The target was the centrosomal protein of 44 kDa from Percomorphaceae.

Target sequence: MLPTGDVQGCLRKLETLLRIVKYPGPVDYNGLSVGDPSAFLPILSFSLTTFSPPFAEQLVAAGLELTGKTDLRFTDTLYKVLRDIFHYKPIISKQQFLQRGFVQRKISTLCDIIDLVLQRHKELKKPRLRNPVSHKDTRGADHAKLTKPDTVSREDNK

Starting minibinder sequence: SEEFAEALRRHFERALREQIRKPSPETKGTLLRHFFTYAAYAAVQGDLERLRSILRQLERQVEKSKDDPAAHAFFRKLKRQVEAFIAWVEAQ

Nothing was measured at the bench: every structure and outcome here was predicted by computation.

## Mutant 1: L32N

The calculation strongly favored L32N, which became the reference for subsequent mutants. In binder helix 2, Leu32 had made no consistent target contact, whereas Asn32 grazed target Ser38 and Pro42. Binder Ala84 also settled against target Pro26. A polar side chain may suit the spot beside the serine, though such light contacts hardly explained so large a gain.

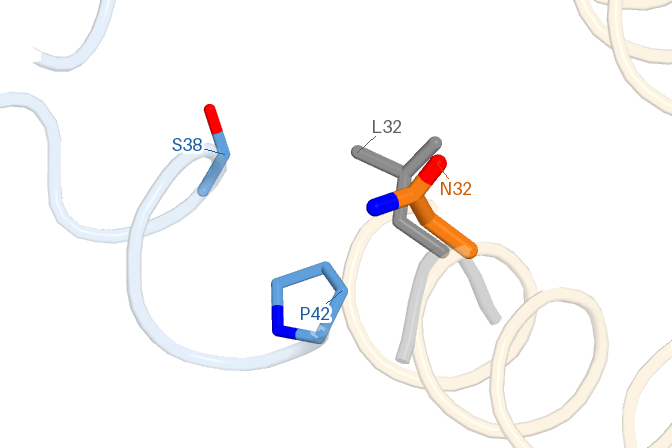
L32N near target Ser38 and Pro42, with the old side chain gray, the new one orange and target residues blue. Dashes in these pictures mark polar contacts in a single prediction; the text follows the consensus of the predictions, so the two can differ.

## Mutant 2: W88F

By the model, W88F was less likely to bind than the reference, and it was dropped. Both rings at this helix 4 position rested against target Pro24, so the contacts left the decline unexplained.

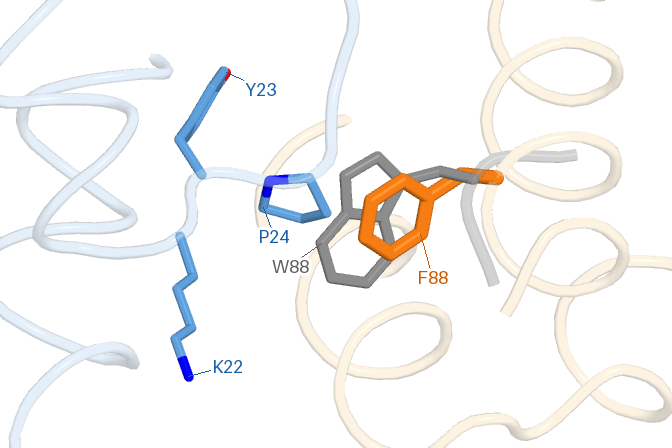
W88F beside target Lys22, Tyr23 and Pro24.

## Mutant 3: F4L and H11S

Together, F4L and H11S were strongly disfavored and were not kept. In binder helix 1, Phe4 had leaned on target Thr67, and His11 on target Thr67 and Gly68. Leu4 held no lasting contact, and Ser11 only brushed Gly68. The smaller side chains probably left this target loop less covered, but their effects could not be separated.

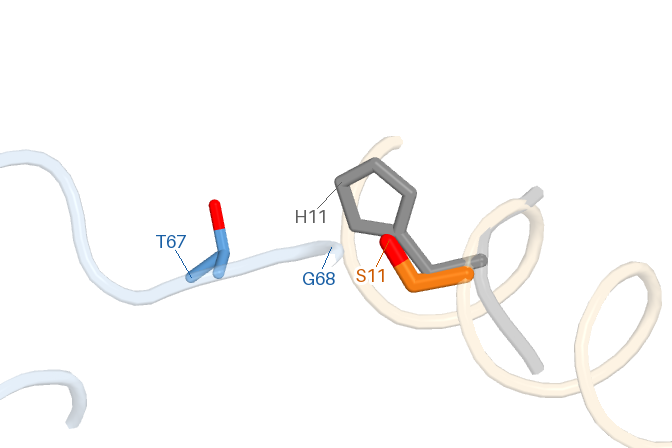
H11S with target Thr67 and Gly68.

## Mutant 4: F85L

The calculation disfavored F85L, so the reference stood. Phe85 in binder helix 4 had spanned target Pro24, Gly25 and Pro26, while leucine reached only Pro24. Binder Phe36 shifted from target Pro26 to Tyr23 and Gly25, and binder Ala43 and Ala84 lost their proline contacts. A broad ring seemed better suited to covering this loop.

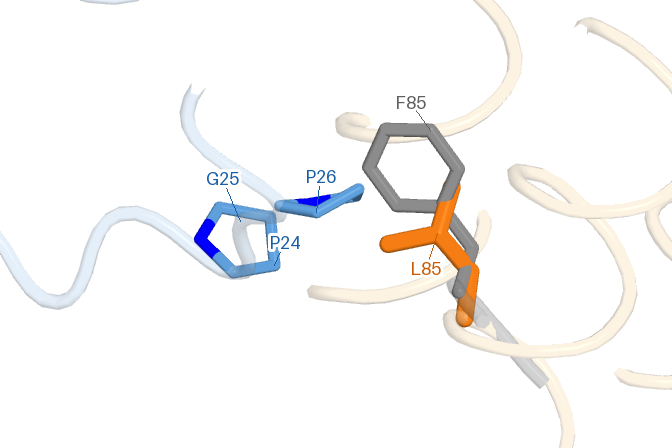
F85L against target Pro24, Gly25 and Pro26.

## Mutant 5: T30S and R33S

T30S with R33S made binding much less likely in the model, and both were discarded. In binder helix 2, Arg33 had formed a salt bridge with target Asp71, hydrogen-bonded to the backbone of target Lys69 and Thr70, and lain against target Phe74. Ser33 merely grazed Lys69. Binder position 30 touched lightly before and after, making the arginine the likelier, though unproven, cause.

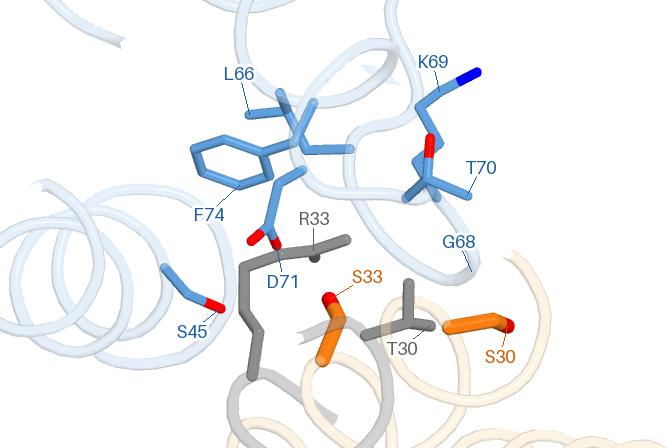
R33S and T30S among target residues including Lys69, Thr70, Asp71 and Phe74.

## Mutant 6: L8Q and N32S

The pair L8Q and N32S was disfavored, leaving the reference unchanged. Gln8 in binder helix 1 met target Thr67 as leucine had, but Ser32 lost the asparagine's light touch on target Ser38 and Pro42. Binder Phe36, Ala84 and Phe85 all left target Pro26, with Phe36 gaining target Tyr23. That rearrangement may have mattered, though neither substitution was isolated.

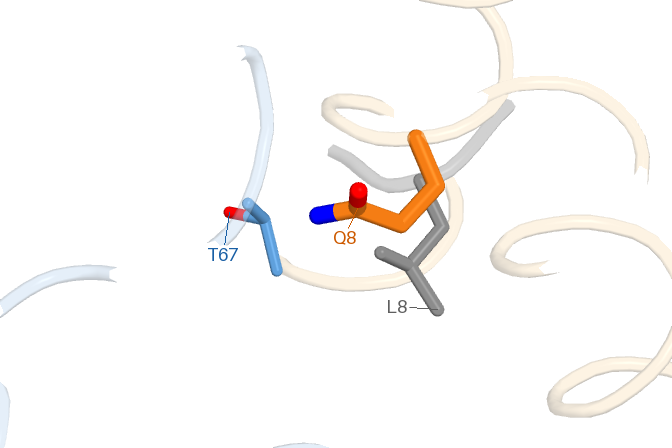
L8Q next to target Thr67.

## Mutant 7: V44W

V44W lowered the predicted likelihood of binding and was set aside. Val44 in binder helix 2 had nestled against target Pro24 and Phe46. Tryptophan kept Phe46 and reached target Thr50 and Phe51, but gave up Pro24. The added bulk apparently did not make up for the compact valine's fit.

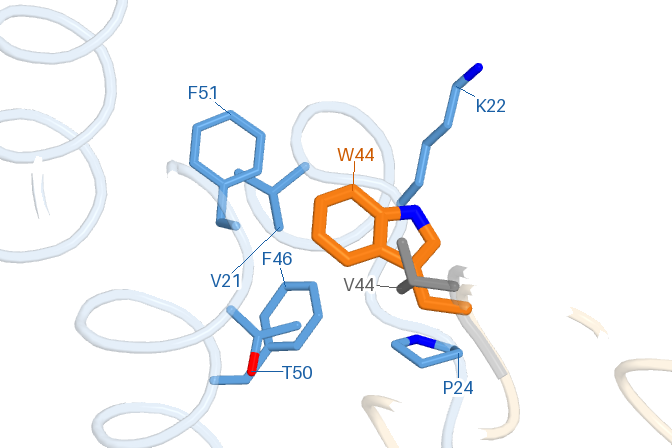
V44W with target residues including Pro24, Phe46, Thr50 and Phe51.

## Mutant 8: A15F and T30D

A15F and T30D were strongly favored by the calculation and joined L32N in the new reference. In binder helix 1, Phe15 reached target Gly68, where alanine had made no stable contact. Binder Asp30 replaced threonine's glancing contacts by sitting against target Thr70 and hydrogen-bonding to the backbone of target Asp71. Binder Asn32 also gained a hydrogen bond to the backbone of target Ser38. These gains presumably outweighed any repulsion between the nearby aspartates, but neither substitution could be credited alone.

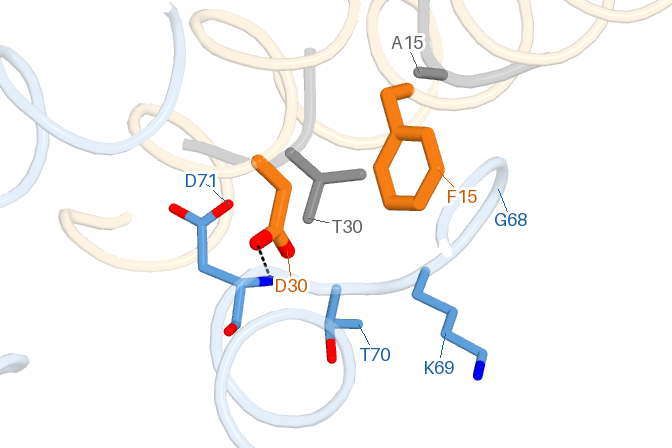
T30D and A15F along target Gly68, Lys69, Thr70 and Asp71.

## Mutant 9: R33Q and F85T

With R33Q and F85T, the design was far less likely to bind, by the model, and was dropped. The mutant could not be placed reliably, leaving its contacts unknown. It lacked both the charge that paired with target Asp71 and the ring that covered target Pro24 through Pro26; either loss could have contributed.

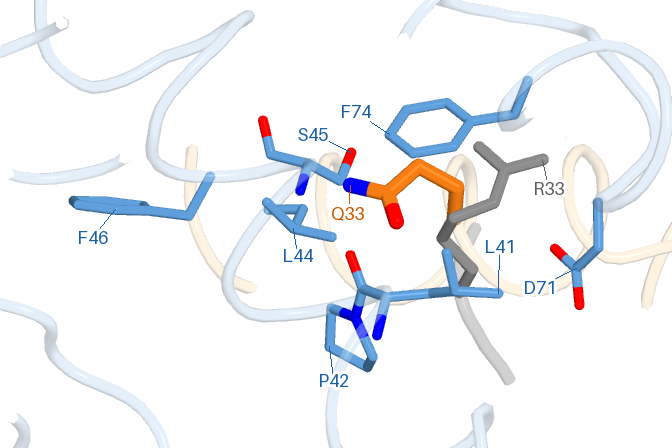
R33Q, laid onto the reference pose, near target Leu41, Ser45, Asp71 and Phe74.

## Mutant 10: H34N

H34N was heavily disfavored and went no further. His34 in binder helix 2 had pressed against target Gly68 and Lys69 while hydrogen-bonding to the Gly68 backbone. Asparagine bonded to both backbones but lost the packing. Binder Phe4 and His11 also left target Thr67, and binder Arg14 lost its backbone hydrogen bond to Gly68. The histidine ring may have helped hold this loop against helix 1.

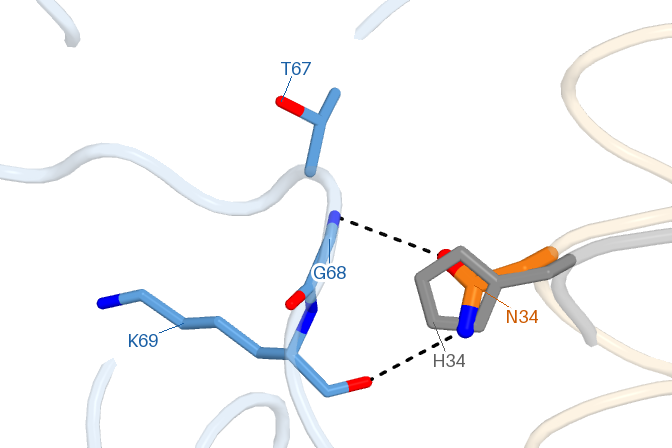
H34N beside target Thr67, Gly68 and Lys69.

## Mutant 11: F4W

The model judged F4W much less likely to bind, so binder Phe4 stayed. Phenylalanine had rested on target Thr67, but the mutant had no dependable binding arrangement. The larger ring may have fitted poorly, although no contacts were available to confirm this.

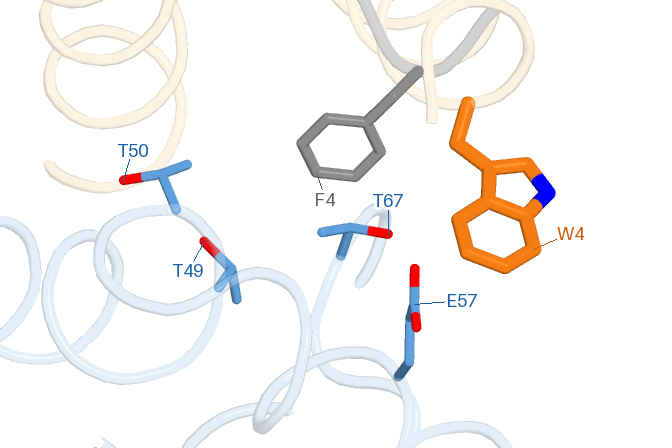
F4W, overlaid on the reference pose, with target Thr49, Thr50, Glu57 and Thr67.

## Mutant 12: Y41I

Y41I was sharply disfavored by the calculation and was not retained. Tyr41 in binder helix 2 had lain against target Thr50, which isoleucine scarcely reached. Binder Phe36 gained target Tyr23 and Gly25, but helix 1 lost the same contacts as with H34N. The long aromatic side chain may therefore have helped orient the whole binder.

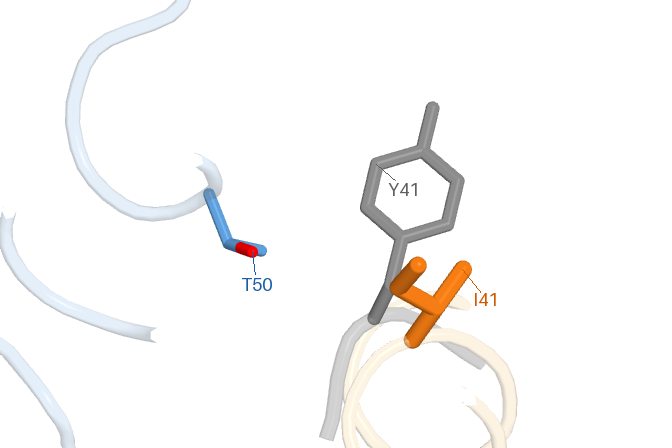
Y41I next to target Thr50.

## Mutant 13: R33M

Predicted binding became far less likely with R33M, and the reference held. No reliable placement emerged. Methionine could in principle mimic the arginine's packing against target Leu41, Ser45 and Phe74, but not its salt bridge or hydrogen bonds to the target backbone. Along with the serine and glutamine mutants, this suggested a need for arginine's charged head.

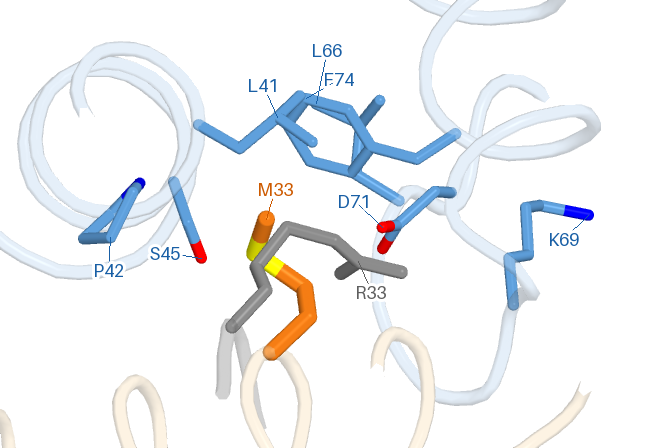
R33M among target residues including Leu41, Ser45, Lys69, Asp71 and Phe74.

## Mutant 14: N32G

The calculation strongly disfavored N32G, which was discarded. Binder Asn32 had hydrogen-bonded to the backbone of target Ser38, while the mutant's position on the target was uncertain. Glycine removed the amide side chain and may also have loosened helix 2.

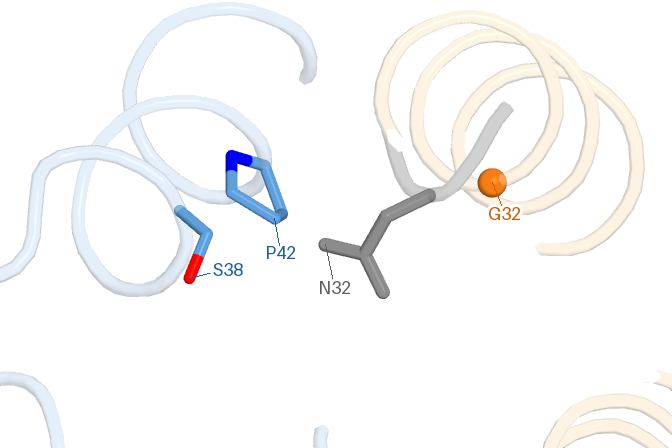
N32G near target Ser38 and Pro42.

## Mutant 15: F4H and G29N

Combining F4H and G29N left the design much less likely to bind, by the model, and neither was kept. Binder His4 traded packing against target Thr67 for a hydrogen bond to the backbone of target Thr49. In binder helix 2, Gly29 had skimmed target Asp71; Asn29 also skimmed target Ser38, to which binder Asn32 lost its hydrogen bond. Either disturbance could have been responsible.

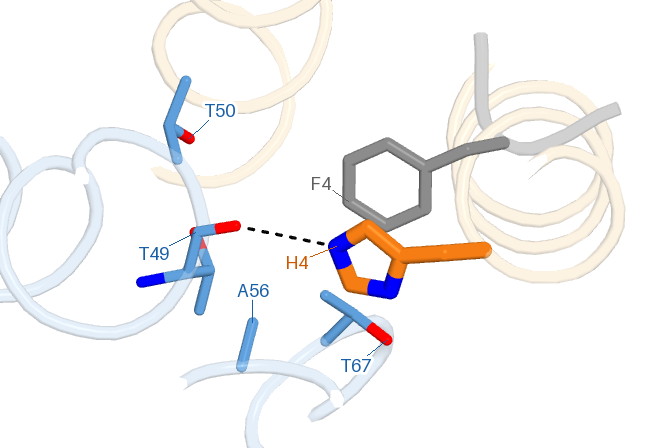
F4H with target Thr49, Thr50, Ala56 and Thr67.

## Mutant 16: W88F

On the current reference, W88F was about neutral in the calculation and was not adopted. Both rings again contacted target Pro24. Its earlier cost thus seemed to depend on the rest of the binder, for reasons the contacts did not reveal.

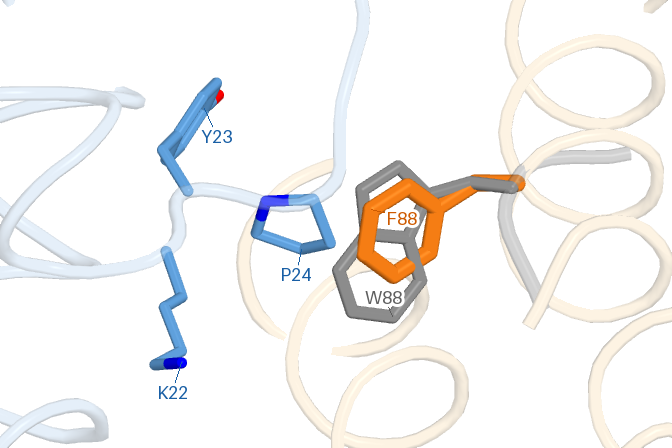
W88F alongside target Lys22, Tyr23 and Pro24.

## Mutant 17: Q81D

Q81D was favored by the calculation and entered the reference. Glutamine and aspartate at this helix 4 position both sat against target Pro26, and no new contact accounted for the gain.

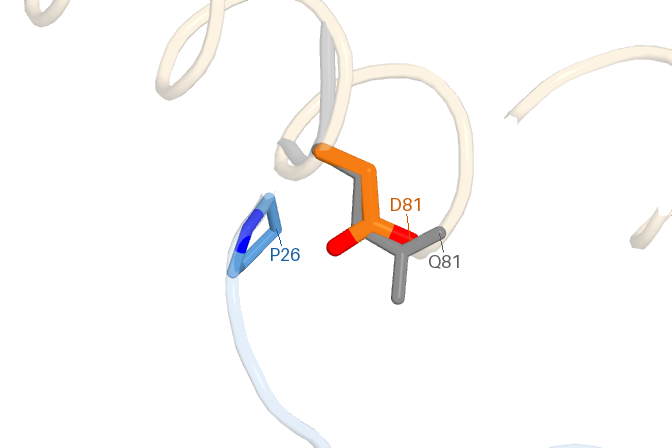
Q81D near target Pro26, with the previous binder laid onto the new pose.

## The final design and what the predictions favored

The best design carried A15F, T30D, L32N and Q81D. It was strongly favored over the start, with a confidently predicted interface.

Final sequence: SEEFAEALRRHFERFLREQIRKPSPETKGDLNRHFFTYAAYAAVQGDLERLRSILRQLERQVEKSKDDPAAHAFFRKLKRDVEAFIAWVEAQ

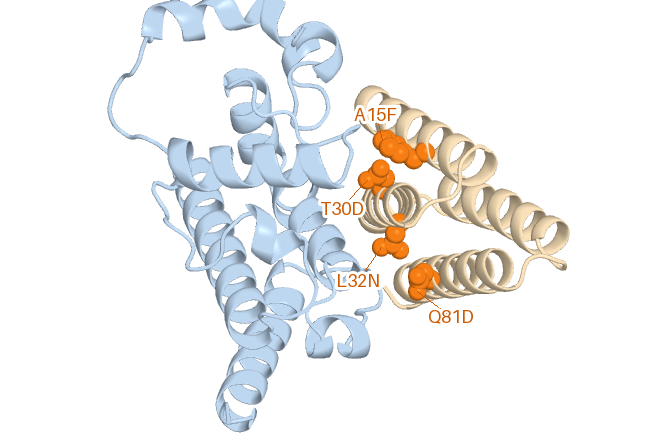
The final complex, with the target pale blue, the binder pale orange and side chains that differ from the start as orange spheres.

The predictions favored a binder that laid helix 2 along the target's helical surface and gripped two loops. Binder Arg33 was central, combining packing, backbone hydrogen bonds and a salt bridge to target Asp71. Around it, the model preferred an amide at position 32 for the target Ser38 backbone, histidine at 34, tyrosine at 41 and compact valine at 44.

The target loop from Thr67 to Thr70 was best met by the rings of binder Phe4, His11 and Phe15, together with Asp30, although the last two were tested only as a pair. The target loop from Pro24 to Pro26 suited binder Phe85 and Asp81, with tryptophan the safer ring at 88.

The calculations argued against replacing Arg33, trading interface rings for smaller nonaromatic side chains, putting glycine at binder position 32, or enlarging positions 4 and 44 to tryptophan.